# Mutating a minibinder against ribosomal protein uL6

The binder covered a mostly helical surface of large ribosomal subunit protein uL6 from Phenylobacterium zucineum, edged by loops, short stretches of strand and the target's N-terminus. The binder itself was a helical minibinder of 67 residues.

Target sequence: MSRIGKKAVAVPSGVTVTIDGQTVTVKGPKGQLAWTVAEEIEVRQEGAEILLSKRDESTRAQAMWGLSRTLVNNMVVGVTQGYEQTLELVGVGYRAAMKGQALSMQLGFSHDVDVAPPAGITFATPKQTEIKISGIDKQLVGETAARIRRLRPPEPYKGKGVRYAGENVRRKEGKKK

Starting binder sequence: DEEKEEAYYAYQTANNPIIMEMAEEKAMEALMANPDMTEEEYWSVVWNEKDAIFEEFRAQFEAEWDQ

Backbone model:
């Protein structure tokens, strides 16, 4: 990330950026996000770009520079396009469906597992074996997906469980003791 | 134990913000040690650390569950 920090963040039309001290607020068609940039980094807007600069030449400032640019860019993408993570359910009897706005899953427990969407998250089940998790906050989308997967992670022998779409779950033969 | 797994999900939900913060702090330490790390490498550290911390929290939960 050492070269990412000097790259300006483009602000597309339809996005409003407000910088108040170290707090960057990004408002777009899909909503609004805000994040406070570390003190080692100066943030300012020049026209249709957000510029980040190091306040010193420390190793911490260098690390924060690239990371801060990435996080600000994620907010801009989030409020314009949004983020989505897809999960797949593998195994006989494993399925998911919508229960209002909540997710209801059959994962081999003695009861259905109902999960309410966190604020800013939307669930969808295009198929009984597929869960889509959407929102404007990239980190919250990823966290929500990870939490649901952990209810029944893929097991190594049959691959049965909840996996990320396209996740390569290595099947292990039991040829050793 | 289905009751245990449902209880663990609630425990995980309650602790998820703290665990995420802990993982990000560890990933920042890694980034400071190697500032040429790519964004993909940084997020890989975050998720690997998050997984490790969740395993520690699971062990704590299970120890308390048996009491």
């Amino acid at each position: 990330m050492s070269r990412i920090g000097k790259k300006a963040v483009a602000v597309p039309s339809g996005v409003t950026v407000t910088i108040d001290g170290q707090t960057v607020t990004v408002k777009g068609p899909k909503g609004q996000l805000a994040w406070t940039v570390a003190e080692e980094i100066e943030v300012r807007q020049e026209g249709a770009e957000i510029l980040l600069s190091k306040r010193d030449e420390s190793t911490r400032a260098q690390a924060m520079w690239g990371l801060s640019r990435t996080l600000v860019n994620n907010m801009v993408v989030g409020v314009t396009q949004g983020y989505e993570q897809t999960l797949e359910l593998v195994g006989v009897g494993y399925r998911a469906a919508m229960k209002g706005q909540a997710l209801s899953m059959q994962l081999g427990f003695s009861h259905d597992v109902d999960v309410a969407p966190p604020a800013g998250i939307t669930f969808a089940t295009p198929k009984q074996t597929e869960i889509k998790i959407s929102g404007i906050d990239k980190q919250l989308v990823g966290e929500t997906a990870a939490r649901i997967r952990r209810l029944r992670p893929p097991e190594p022998y049959k691959g049965k469980g909840v996996r990320y779409a396209g996740e390569n779950v290595r099947r292990k033969e039991g040829k050793k003791k | 134990d289905e009751e245990k797994e449902e209880a663990y999900y609630a425990y995980q939900t309650a602790n998820n913000p703290i665990i995420m913060e802990m993982a990000e702090e560890k990933a920042m330490e890694a980034l400071m040690a190697n500032p040429d790390m790519t964004e993909e490498e940084y997020w890989s550290v975050v998720w690997n650390e998050k997984d490790a911390i969740f395993e520690e929290f699971r062990a704590q939960f299970e120890a308390e569950w048996d009491q």

All structures were predicted, and every change in binding was computed from them rather than measured. A script chose the mutations and applied each set to the running best, initially the starting binder, which could not be placed reliably on the target. Residues belong to the binder unless marked as the target's.

## 1. N16S+M20N+M32E

This design shortened an asparagine and made two methionines polar, all in helix 1, where their contacts were unknown. The variant was predicted to keep the affinity of the running best. Its placement remained uncertain, and the mutations were not retained.

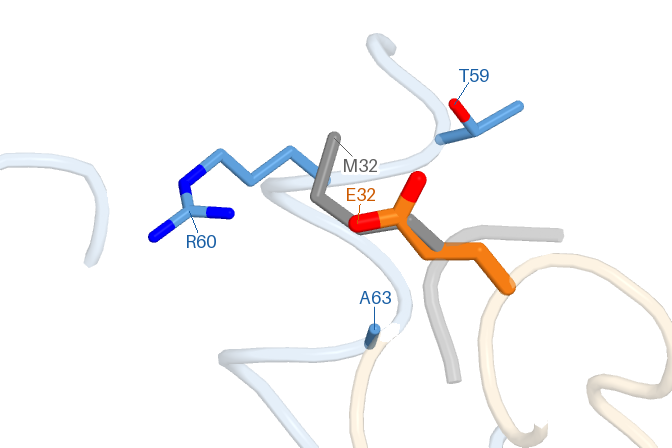
M32E is shown with target T59, R60 and A63, the old side chain in gray, the new one in orange and the target's residues in blue. These views use one predicted model apiece and draw its polar contacts as dashes; some don't hold up in repeat predictions, and the text doesn't count them.

## 2. Y9H+T13N+D51E

Y9 and T13 in helix 1 and D51 in helix 2 had no established partners. In the prediction, replacing them probably hindered binding. No dependable pose emerged to explain why, and the starting binder remained the running best.

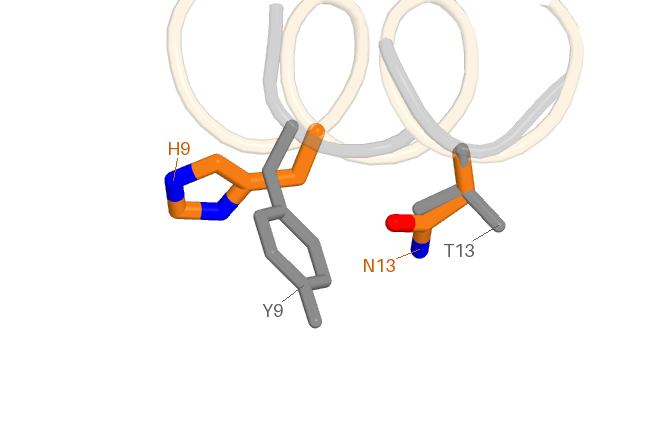
Y9H and T13N are shown with the old binder laid onto the new pose and no target residue close enough to draw.

## 3. E2S+M28W+F54D

Helix 1 lost an acid and gained a bulky ring, while helix 2 traded a ring for an acid, all at positions with unknown contacts. The combination was computed to disfavor complex formation and was dropped. Losing the hydrophobic F54 may have cost packing, but the pose was unresolved and no mutation was isolated.

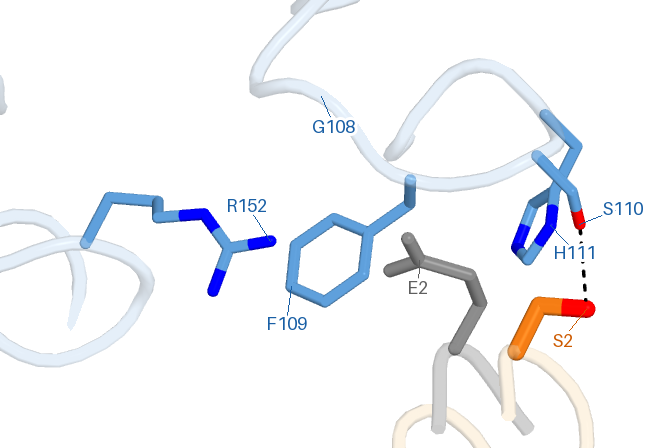
E2S is shown with target F109, S110, H111 and R152.

## 4. N16E

A negative charge replaced the neutral amide of N16 in helix 1, whose partners were undetermined. The variant kept its predicted affinity and was not adopted. With neither binder reliably docked, this said little about what the position would need in a formed interface.

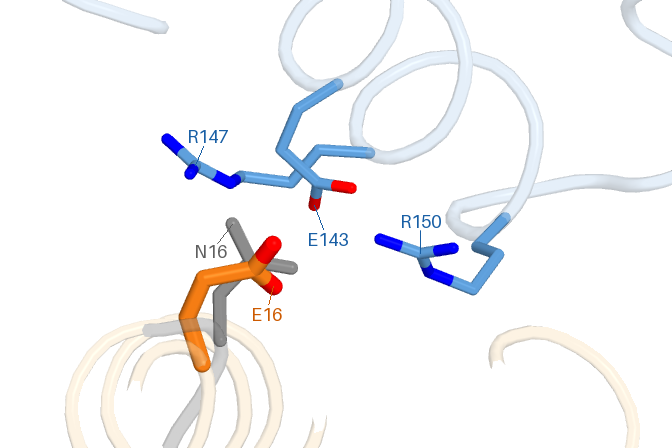
N16E is shown with target E143, R147 and R150.

## 5. T13E+M20E+F54H

Two glutamates entered helix 1 and a more polar ring entered helix 2, again replacing residues without assigned contacts. Once they were introduced, the modelled interaction persisted essentially unaltered. The binder still had no settled position, and the running best stood.

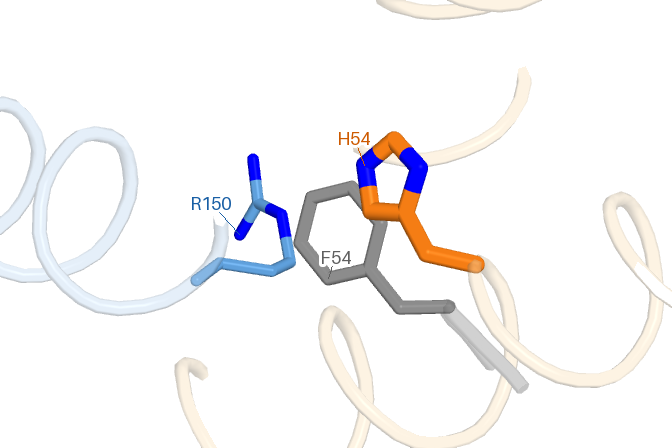
F54H is shown with target R150.

## 6. Q12F

An aromatic ring replaced the polar Q12 in helix 1, which had no known partner at this stage. The variant was expected to lose affinity for the target and was discarded. Its placement was too uncertain for contacts to explain the loss.

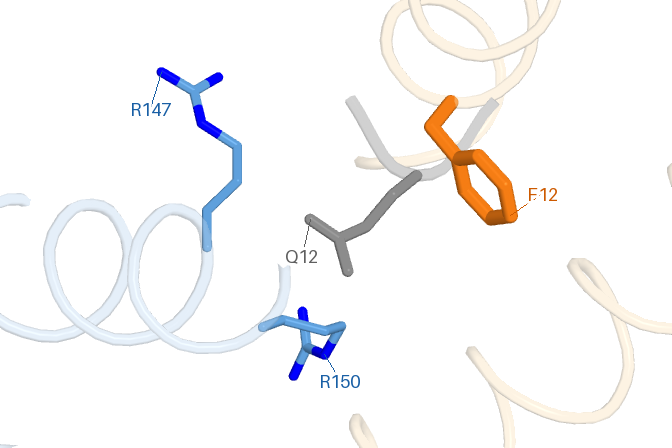
Q12F is shown with target R147 and R150.

## 7. M37F

M37, in the loop between the helices and without defined contacts, became a more rigid hydrophobic residue. For this binder, M37F was predicted to be roughly binding-neutral. The pose stayed unresolved, and methionine was kept.

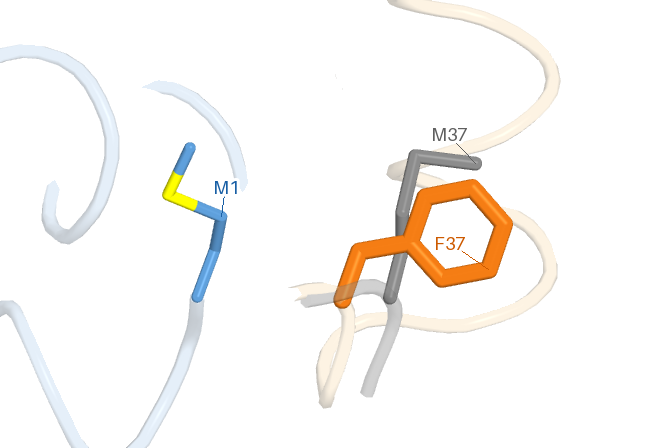
M37F is shown with target M1.

## 8. Y9E

This mutation exchanged the large ring of Y9 in helix 1, its contacts still unknown, for a carboxylate. By the calculation, Y9E left complex formation about as favorable as before. No trustworthy interface appeared, and the mutation was set aside.

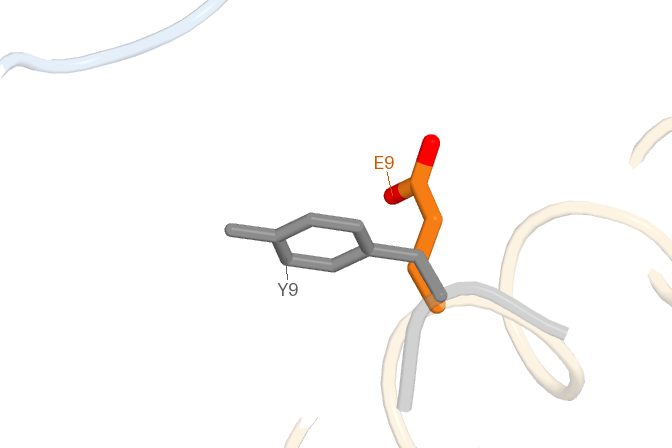
Y9E is shown with the old binder superimposed on the new pose and no target residue within drawing range.

## 9. E39L

E39, near the start of helix 2 and with no assigned partner, became a hydrophobic leucine. The variant lost predicted affinity and was dropped. The charge or the hydrogen bonding of glutamate may have mattered, though there was no reliable pose to confirm either.

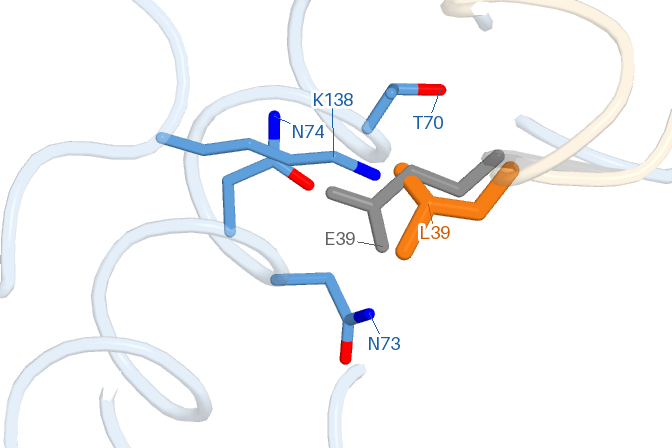
E39L is shown with target T70, N73, N74 and K138, the old binder laid onto the new pose.

## 10. E39Q

The same glutamate became glutamine, which is similar in size and polar but uncharged. With E39Q in place, the modelled interaction weakened, so E39 stayed. Contacts were again unresolved, but the two losses at this position suggested that the negative charge itself was useful.

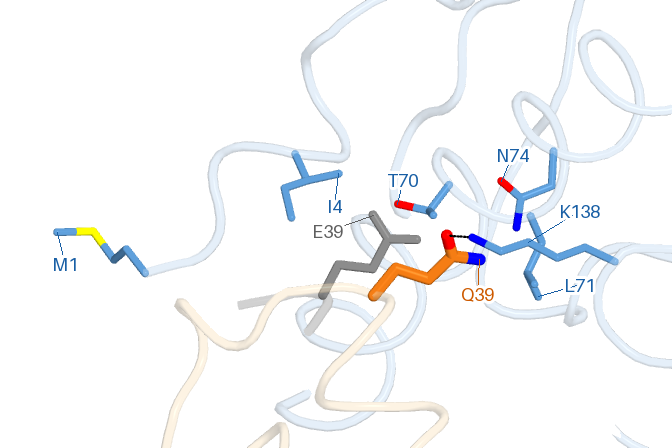
E39Q is shown with target T70, L71, N74 and K138.

## 11. K50Y

Tyrosine replaced K50 in helix 2, a flexible, positively charged residue with no established contacts. The variant was predicted to gain a great deal of affinity and became the running best.

The binder now took a well-defined pose, with Y50 resting against target A146 and R150. An aromatic ring can cover a small alanine and lie along an arginine side chain, whereas lysine would bring a like charge toward that arginine. Better packing and relief of repulsion may both have contributed.

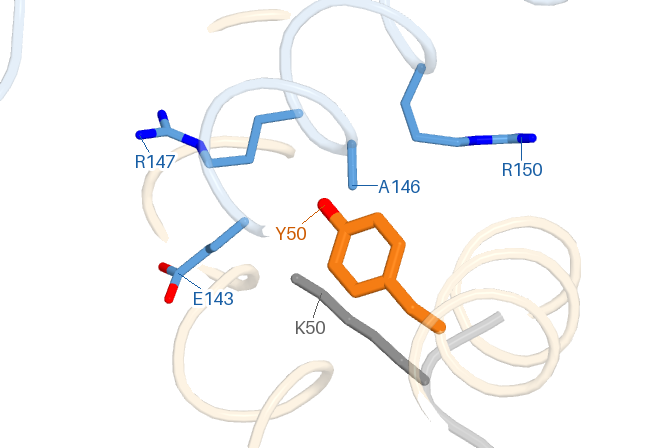
K50Y is shown with target E143, A146, R147 and R150.

## 12. N16E

In the new running best, N16 in helix 1 hydrogen-bonded to target E143 and lay against target R147. For this binder, N16E was computed to hinder binding severely, and it was rejected.

E16 formed a salt bridge with target R147 but lost the bond to target E143. T13 also lost its hydrogen bond to target R147, and E5 its bonds to target S110, while E2, E6 and Q12 picked up contacts. The likely problem was replacing a hydrogen-bond donor with an acid beside another acid. The same mutation may have been neutral in design 4 because there was no settled interface to disrupt.

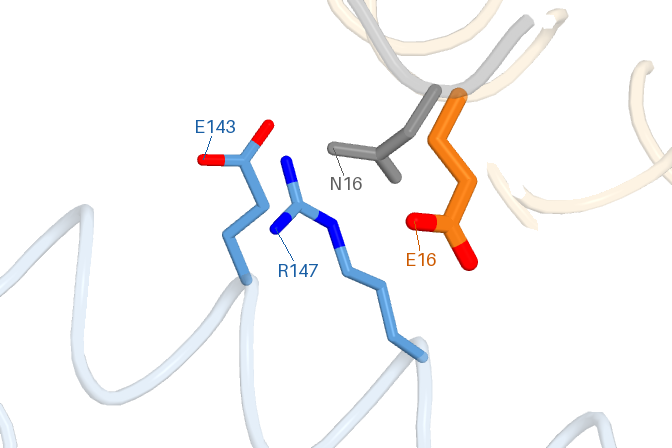
N16E is shown with target E143 and R147.

## 13. T13E

T13, one helical turn from N16, hydrogen-bonded to target R147 before becoming glutamate. T13E was predicted to favor complex formation slightly and was carried forward with K50Y.

The hydrogen bond became a salt bridge to the same arginine. The gain was plausibly small because an existing polar contact was only upgraded. Design 5 had included T13E without benefit, but alongside other mutations and without a defined pose.

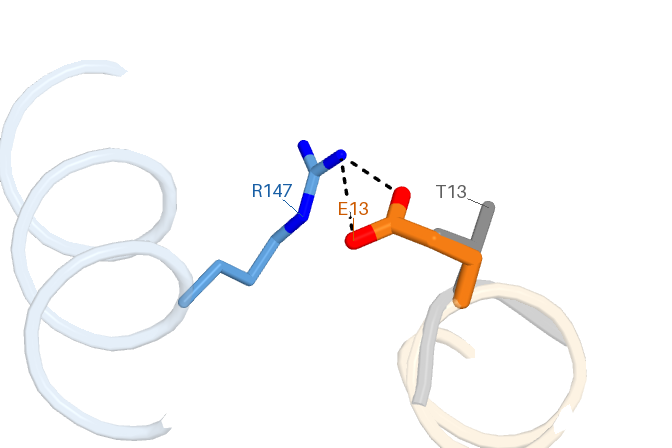
T13E is shown with target R147.

## 14. M32L+E39Q+R58K

M32 in helix 1 sat against target T59 and R60. In helix 2, E39 touched target T70, hydrogen-bonded to target N74 and formed a salt bridge with target K138, while R58 lay near the like charge of target R150. The triple variant lost much of its predicted affinity and was discarded.

The binder could no longer be placed reliably. Removing the charge that paired with target K138 was a likely cause, consistent with designs 9 and 10, although M32L and R58K could have contributed.

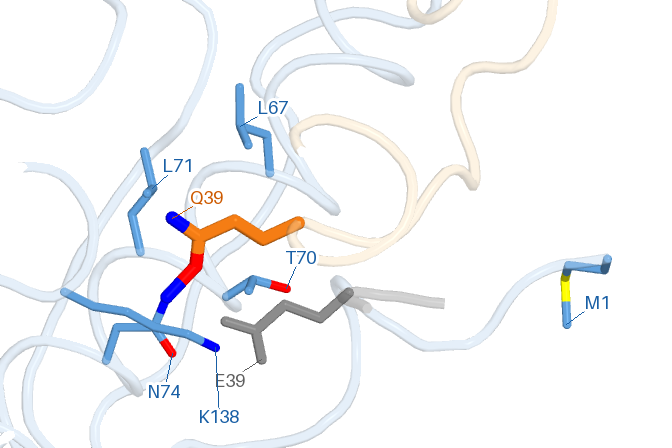
E39Q is shown with target L67, T70, N74 and K138.

## 15. Q12F+W43F+D51F

Three residues became phenylalanine. Q12 in helix 1 had hydrogen-bonded to the backbone of target R147. In helix 2, W43 had leaned on target L71 and Q139, and D51 had formed salt bridges with target R149 and R150. Once the mutations were introduced, the modelled interaction strengthened, and this design became the running best.

F51 packed against target A146, R149, R150 and Y164. F43 only grazed target L71, N74 and Q139, and F12 hydrogen-bonded through its backbone to target R150. That arginine also gained a salt bridge with E13 and a hydrogen bond with N16, while losing its packing with Y50, its salt bridge with E55 and its closeness to R58.

The packing of F51 and the new partners of target R150 may have outweighed the lost salt bridges, but no single mutation could be credited. Q12F alone had been unfavorable in design 6, so it may have depended on context or been a cost that the others covered.

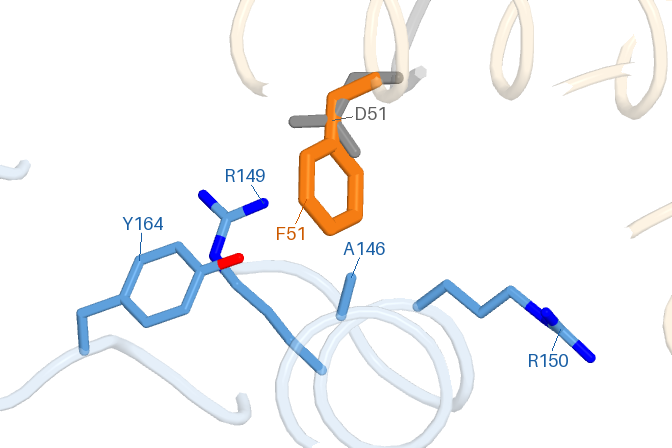
D51F is shown with target A146, R149, R150 and Y164.

## 16. E2H+M37W+E39H

E2 in helix 1 brushed target S110 and H111, and M37 in the loop shared a backbone hydrogen bond with target M1. E39 in helix 2 still engaged target T70, N74 and K138. The variant was expected to suffer a large loss of affinity and was not kept.

H2 remained peripheral, while W37 lost the backbone bond and only skimmed target I4. H39 still touched target T70, but lost target N74 and made a hydrogen bond to target K138 in place of the salt bridge. Contacts also shifted along helix 1, where Y9 left target L151 and F12 left target R150. Losing the acid at position 39 again fitted the outcome, though the bulky tryptophan may also have disturbed the loop.

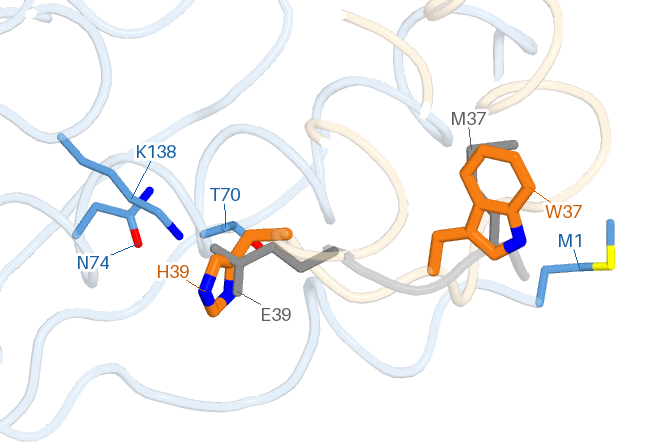
E39H and M37W are shown with target M1, T70, N74 and K138.

## What this target wanted from a binder

The best design overall was design 15, which carried Q12F+T13E+W43F+K50Y+D51F. It was predicted to bind far better than the start, with a confidently modelled interface.

Final binder sequence: DEEKEEAYYAYFEANNPIIMEMAEEKAMEALMANPDMTEEEYFSVVWNEYFAIFEEFRAQFEAEWDQ

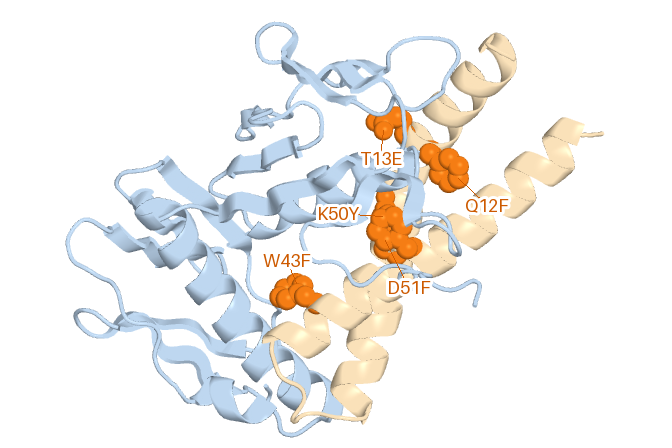
The final complex is shown with the target in pale blue, the binder in pale orange and the side chains that differ from the start as orange spheres.

The predictions favored aromatic side chains on helix 2, over target A146 and the neighboring arginines. Tyrosine at position 50 had the clearest support, and it ended up against target A146 with a hydrogen bond to target R150. W47, F51 and F54 completed that aromatic face. Elsewhere, M28, L31, M32 and Y42 covered the target's N-terminus and its helix from T59 to L67, although their individual contributions were not tested.

Among polar contacts, the predictions favored glutamate at position 39 for target K138 and N74, a neutral hydrogen-bond donor at position 16 for target E143 and, more modestly, glutamate at position 13 for target R147. They argued against lysine at position 50, against removing the charge at position 39, and against an acid at position 16, even one that gained a salt bridge.